Refining a minibinder against the GapA-binding peptide SR1P

A phenylalanine on a strand of SR1P, the GapA-binding peptide from Bacillaceae, offered its ring to an 86-residue helical minibinder amid several charged side chains. All the structures and binding outcomes described here came from computation, and none was measured.

Target sequence: MEANKKWLSIPKEIRSELINNVFCRNCSDVVAIESFTIEDNQFGIVLKGKCQQCGHAVARVIESE

Starting binder: SLLMKLIFQDALNILFVFLIGEDGKGEDPELKKKYEKFKAELRDAMRKDKKAFREILQNALNYMKKNGLTNSGAERQFEIYMKMLQ

This is the structural model for those sequences.
Amino acid sequence: MEANKKWLSIPKEIRSELINNVFCRNCSDVVAIESFTIEDNQFGIVLKGKCQQCGHAVARVIESE
Amino acid sequence: SLLMKLIFQDALNILFVFLIGEDGKGEDPELKKKYEKFKAELRDAMRKDKKAFREILQNALNYMKKNGLTNSGAERQFEIYMKMLQ
């Protein structure tokens, strides 16, 4: 709940940039994340999903300022 | 400063992958502390200037290389970030 509210408070254009700029270790490149969930843990808001290009697990932490 | 904010998030994404792991379950408390330290240093440097911020990015890259980074993609991305801040 809290993580979803924080994610949705981010402007739509910025959210688009964040989901399209995720580092995939397997591809060694910046890719889009697919089928992601939004979690709140000790590191902040984390998007967890799959690499659009290769399907391997990827994650993107989003730090508040 | 929008550029620095975007690079901050992208650099932390790479550091997170290499220090903590994609599942977010990092088992080594020393690596967790290192991640948090780099985060704090980048945040502080972002409030100073581009040169300070770029220096912390270089320090983070050097740390990863010294500690077993063999993935040229992560190195390439950090070099791009630092070039954008010149």

That residue, target Phe23, met binder Ile14 in helix 1 and Ala74 in helix 4. Helix 1 also reached target Arg25 and Arg60, and it shared target Phe43 and Glu63 with helix 2. Each round altered the template, meaning the best design so far, and was judged against it.

Round 1. The variant with binder Phe18 to Asn and Asn71 to Asp was predicted to bind more strongly than the starting design, and it became the template. In helix 1, position 18 only grazed target Arg25 with either side chain. In a loop, Asp71 kept a hydrogen bond to target Ser28 but lost the one to the Arg25 backbone. Binder Arg43 gained a salt bridge to target Glu63, while binder Glu22 lost its bridge to target Arg25. These trades did not clearly explain the gain.

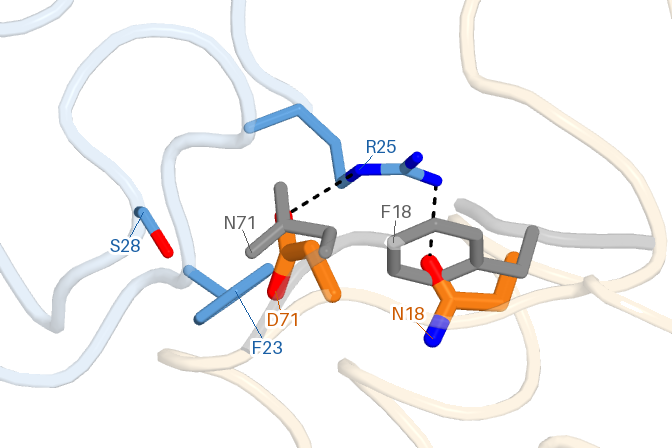
Asn71 to Asp and Phe18 to Asn near target Phe23, Arg25 and Ser28, with old side chains gray, new ones orange and target residues blue. Here and below, any dashes link polar atoms that lie close in one sampled model; the discussion ignores those that don't recur across predictions.

Round 2. Owing to the change of binder Arg76 to Ser, in helix 4, the modelled complex weakened, and the template stood. Arginine had hydrogen-bonded to the backbone of target Ser28, whereas serine found no lasting partner. It was probably too short to span the gap.

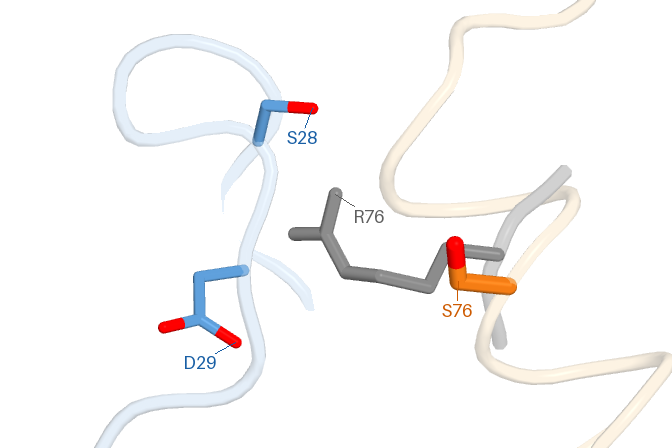
Arg76 to Ser beside target Ser28 and Asp29.

Round 3. After binder Asp10 was changed to Asn, in helix 1, the predicted affinity was higher, and the change was kept. A salt bridge with target Arg60 became a hydrogen bond, and binder Leu6 settled against target Glu17. Since the two side chains are nearly the same size, shedding the charge probably mattered, perhaps because the acidic Glu17 lay nearby.

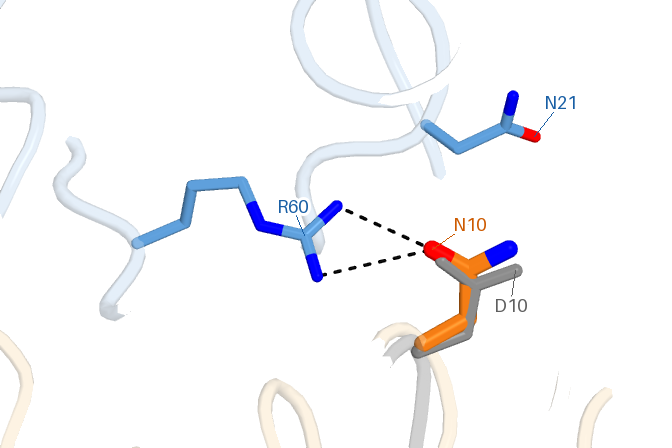
Asp10 to Asn with target Asn21 and Arg60.

Round 4. The variant with binder Asn18 to Phe, Tyr35 to Phe and Lys39 to Met was expected to bind more strongly, and all three changes entered the template. The restored Phe18 lay against target Phe23 and Arg25, replacing a hydrogen bond that Asn18 had by then formed to Arg25. In helix 2, Phe35 stayed on target Phe43 but let go of Glu63. Met39 gave up a salt bridge to target Glu63 and touched both that residue and Phe43. More nonpolar cover for the target's rings may have helped, though this round could not divide the credit.

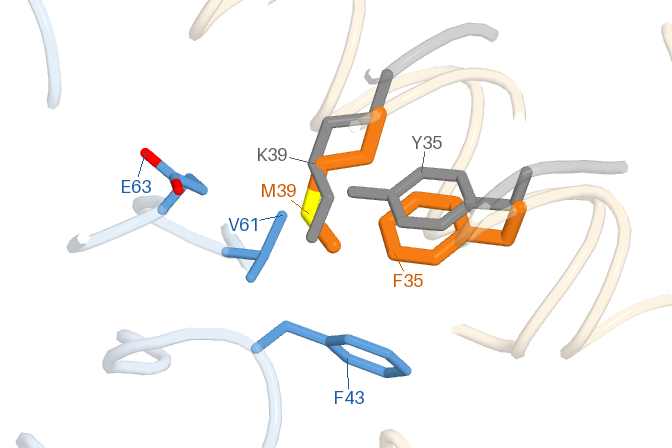
Lys39 to Met and Tyr35 to Phe near target Phe43, Val61 and Glu63.

Round 5. With binder Met39 changed back to Lys, the computed complex weakened, so methionine stayed. Lysine recovered the salt bridge to target Glu63 but left target Phe43, as did binder Glu36. This reversal isolated position 39 and suggested that the charge pair was worth less than an uncharged side chain beside the ring.

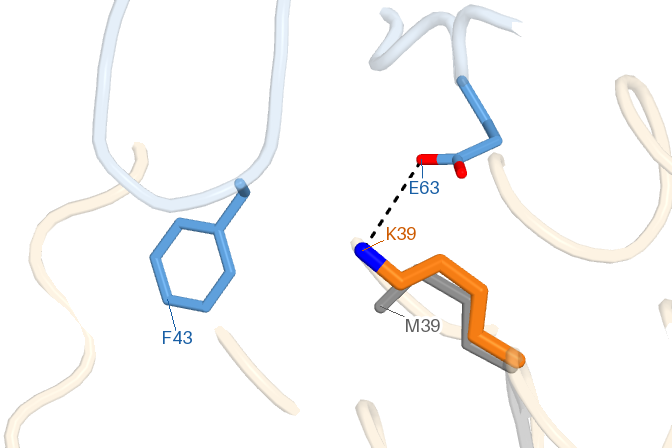
Met39 to Lys with target Phe43 and Glu63.

Round 6. After binder Leu12 was changed to Arg and Arg43 to Asn, the predicted affinity was far lower, and both were discarded. Arg12 in helix 1 formed a salt bridge to target Glu63, while position 43 in helix 2 lost its own. Binder Phe8 also lost touch with Glu63, and binder Gln9 lost its hydrogen bond to that residue's backbone. Moving the charge may have disturbed the fit there, but either change could have been responsible.

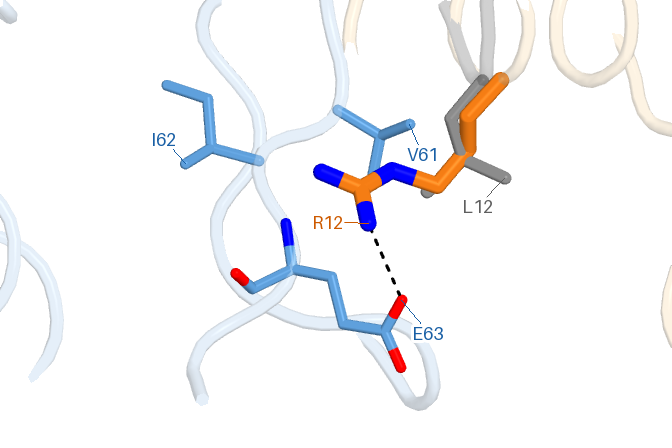
Leu12 to Arg beside target Val61, Ile62 and Glu63.

Round 7. The binder Phe8 to Tyr variant was predicted to bind on par with the template and was not adopted. This helix 1 ring still rested on target Glu63, and its new hydroxyl added a hydrogen bond. Binder Leu12 lost contact with the same glutamate, so gains and losses may have cancelled.

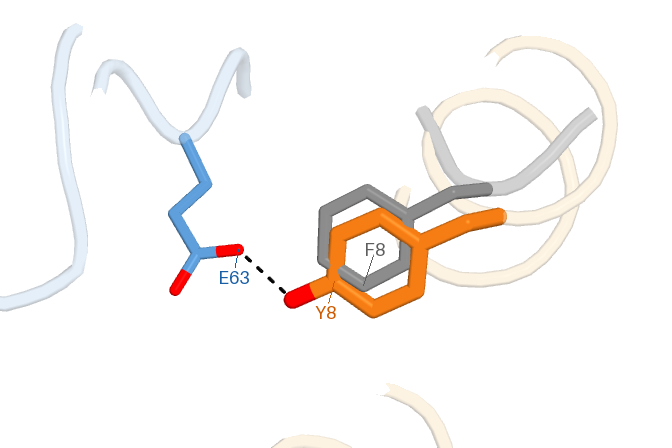
Phe8 to Tyr next to target Glu63.

Round 8. Owing to the binder changes Asp23 to Leu, Arg47 to Asn and Ala74 to Trp, the modelled complex weakened greatly, and none was kept. Leu23, in a loop, retained a backbone hydrogen bond to target Lys48 and added packing against Lys48 and Ala57. Asn47 in helix 2 lost a faint contact with target Glu65. Trp74 still met target Phe23, but binder Asn13 and Gly73 lost hydrogen bonds to the target. Crowding by tryptophan was a plausible cause, though it was not tested alone.

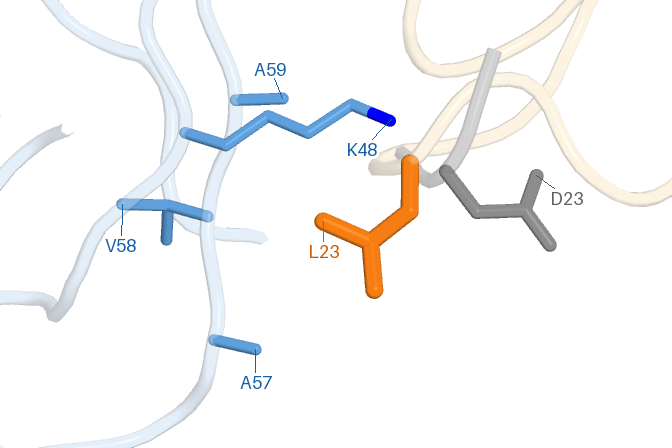
Asp23 to Leu near target Lys48, Ala57, Val58 and Ala59.

Round 9. After binder Asn10 was changed to Ser and Phe18 to Ala, the computed affinity was much lower, and the template stood. Serine preserved the hydrogen bond to target Arg60, whereas alanine reached neither target Phe23 nor Arg25. Binder Asp71 also slipped off Phe23. The missing ring was the more visible loss, but serine may have contributed.

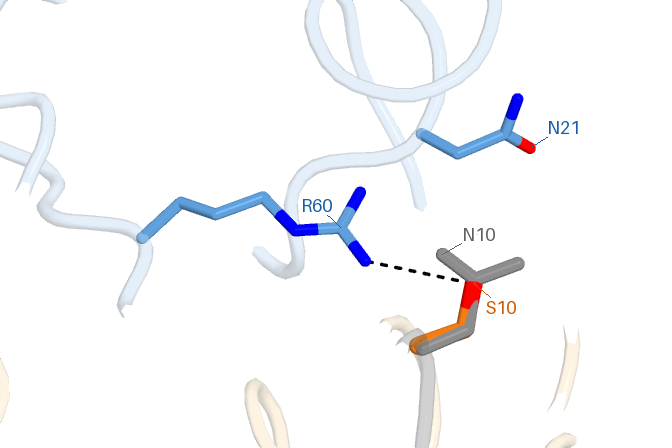
Asn10 to Ser with target Asn21 and Arg60.

Round 10. The binder Asn10 to Glu variant was expected to bind more weakly than the template and was set aside. Glutamate restored a salt bridge to target Arg60, while the backbone of binder Gln9 lost its hydrogen bond to that arginine. Both acids had now fared worse than asparagine, suggesting that negative charge suited this position poorly despite its positive partner.

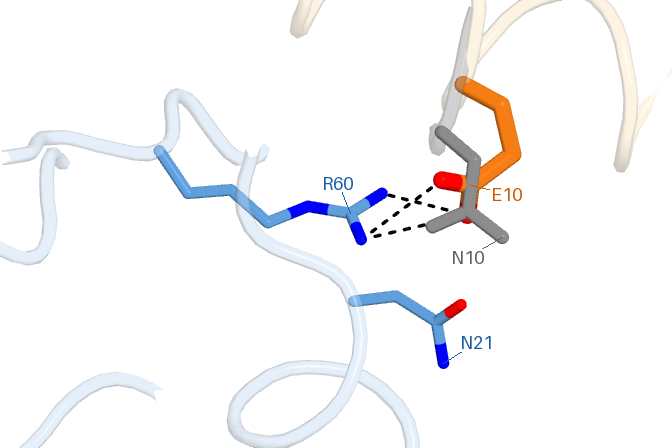
Asn10 to Glu with target Asn21 and Arg60.

Round 11. With binder Phe8 changed to Asp and Phe16 to Gln, the predicted complex weakened sharply, and neither helix 1 change was retained. Asp8 lost contact with target Glu63, as might happen between like charges. Gln16 stayed against target Val61 and hydrogen-bonded to its backbone, but no longer covered target Phe43. The new polar bond apparently could not repay the combined loss of the rings.

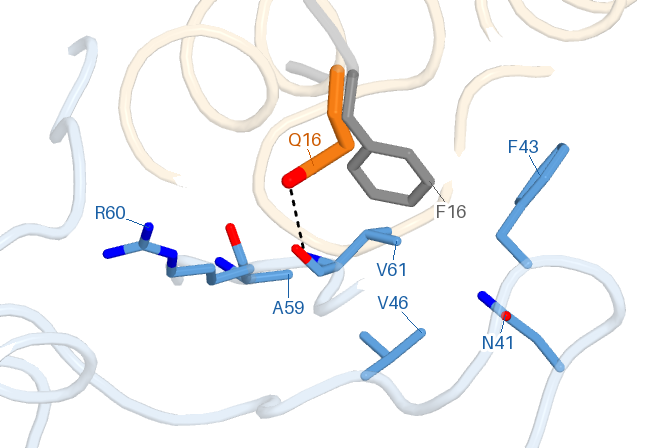
Phe16 to Gln among target residues including Phe43, Val46 and Val61.

Round 12. After binder Leu12 was changed to Ala, the predicted affinity was about the same, and the template kept leucine. Leucine had leaned on target Glu63, while alanine only brushed it and Val61. Bulk at this helix 1 position therefore seemed to contribute little.

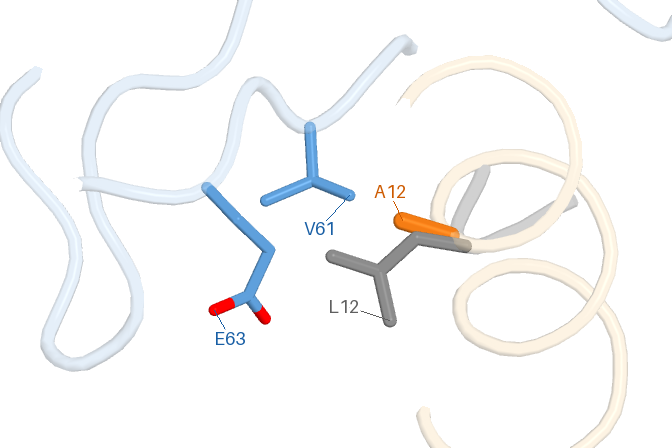
Leu12 to Ala beside target Val61 and Glu63.

Round 13. The variant with binder Leu6 to Phe, Phe18 to Val and Ala74 to Gly was predicted to bind far more weakly and was dropped. Phe6 in helix 1 lost leucine's contact with target Ile14. Val18 left target Phe23 and scarcely reached Arg25, while Gly74 only skimmed Phe23. Thinner packing probably hurt, and glycine can also loosen a helix, but the three effects could not be separated.

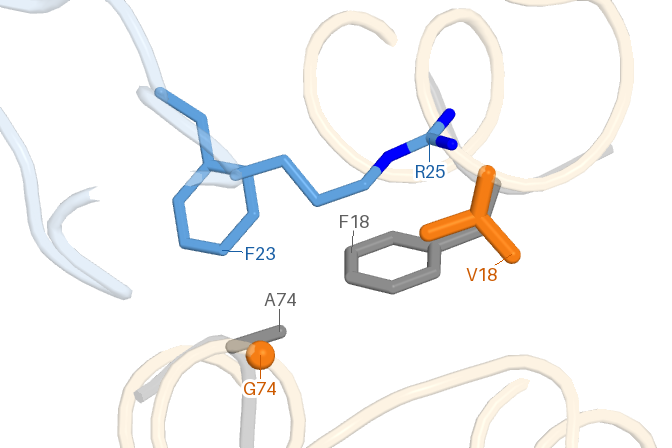
Phe18 to Val and Ala74 to Gly near target Phe23 and Arg25.

Round 14. With binder Phe8 changed to Tyr and Arg47 to His, the modelled complex held about as well as before, and the template was unchanged. Tyrosine again added a hydrogen bond to target Glu63, and histidine lost arginine's marginal contact with target Glu65. The resemblance to round 7 suggested that this contact mattered little.

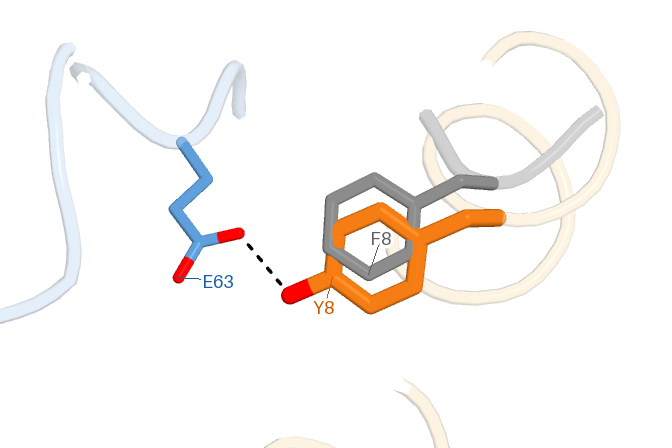
Phe8 to Tyr with target Glu63.

Round 15. After binder Leu2 was changed to Glu, the computed affinity was far lower, so leucine remained. At the start of helix 1, it had made only a glancing contact with target Ile14, and glutamate made no stable one. Farther along, binder Asn13 lost its hydrogen bonds to the backbone of target Phe23 and Ala59. The helix may have shifted, but the local contacts did not explain so large a drop.

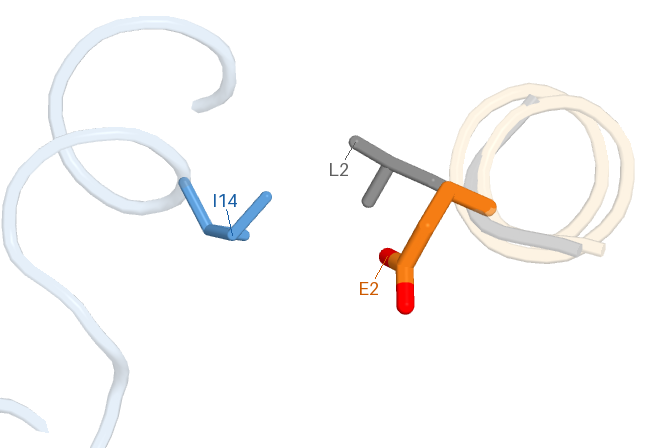
Leu2 to Glu near target Ile14.

Round 16. The binder Val17 to Asp variant was expected to bind more weakly than the template and was not kept. Aspartate maintained this helix 1 position's contact with target Arg25 and added a salt bridge. However, binder Glu22 left that arginine, and binder Asn13 again lost its bonds to the target backbone. Those losses, with the cost of stripping water from a carboxylate, may have outweighed the new bridge.

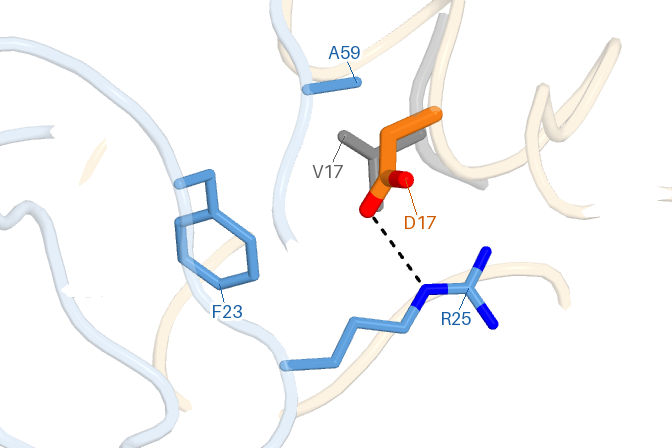
Val17 to Asp with target Phe23, Arg25 and Ala59.

Round 17. With binder Lys32 changed to Asn and Met39 to His, both in helix 2, the predicted complex stayed about as strong, and neither was adopted. Asn32 remained against target Phe43 but lost the hydrogen bond to target Gln42. His39 touched target Glu63 but not Phe43. Lys39 had also missed that ring, so its poorer result may have partly reflected its charge, although the accompanying change blurred the comparison.

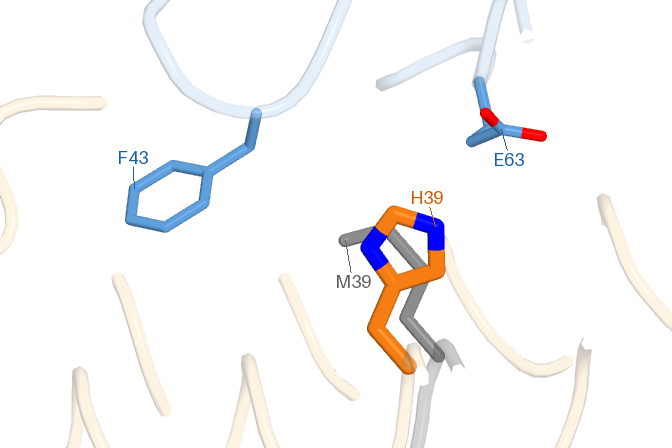
Met39 to His beside target Phe43 and Glu63.

Round 18. After binder Asn10 was changed to Tyr, the predicted affinity was higher, and this variant became the template. Tyrosine traded the hydrogen bond to target Arg60 for one to target Glu17 and lay against target Asn21. Binder Gln9 also gained contact with target Leu18. A longer, neutral side chain with a polar tip apparently engaged the target's helix while avoiding the drawback of the acids.

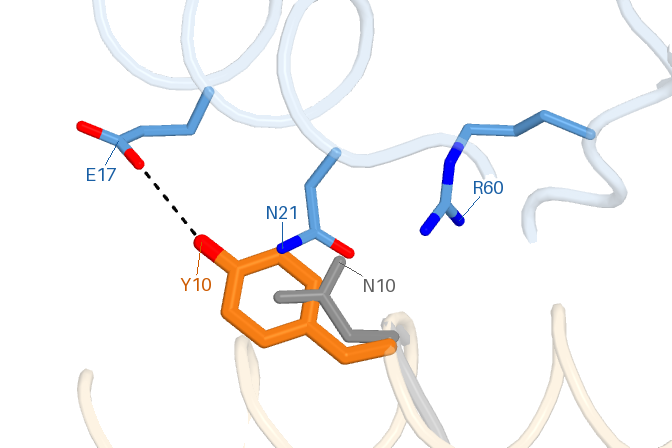
Asn10 to Tyr with target Glu17, Asn21 and Arg60.

The round 18 design was the best overall and was predicted to bind far better than the start, with a confidently modelled interface. It carried Asp10 to Tyr, Tyr35 to Phe, Lys39 to Met and Asn71 to Asp, with Phe18 back as it began.

Final binder: SLLMKLIFQYALNILFVFLIGEDGKGEDPELKKKFEKFMAELRDAMRKDKKAFREILQNALNYMKKNGLTDSGAERQFEIYMKMLQ

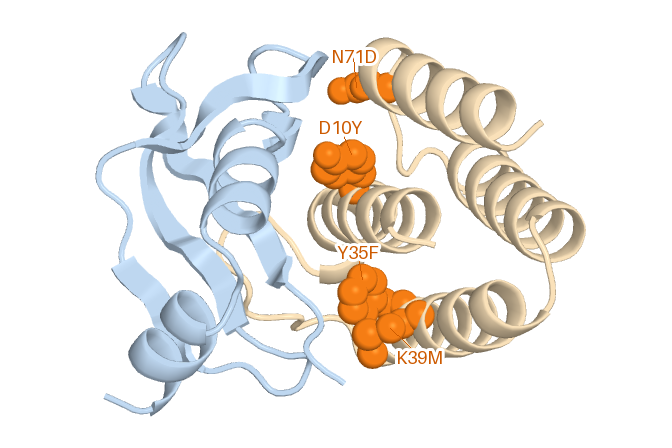
The final complex, with the target pale blue, the binder pale orange and side chains that differ from the start as orange spheres.

The predictions favored a binder that covered both target phenylalanines with mostly nonpolar side chains. Binder Ile14, Phe18 and the small Ala74 surrounded target Phe23, while binder Phe16, Ile20, Phe35 and Met39 gathered around target Phe43. Binder Leu2 and Leu6 supplied aliphatic contact with target Ile14. Single changes supported the choices at binder positions 2 and 39, whereas positions 6, 16, 18, 35 and 74 were varied only in combinations, one of which tolerated Asn18.

Among polar contacts, the models favored a neutral hydrogen-bonding residue at binder position 10, with tyrosine the best tried, and arginine over serine at position 76. The amides of binder Gln9 and Asn13 held the target backbone, binder Asp71 bonded to target Ser28, and binder Arg43 paired with target Glu63. Binder positions 8, 12 and 47 had some latitude, accepting tyrosine, alanine and histidine respectively. The predictions disfavored acids at binder positions 2, 10 and 17, lysine at 39, and most combinations that removed rings from helix 1. At positions 10, 17 and 39, they preferred an uncharged side chain even when a charged one formed a salt bridge.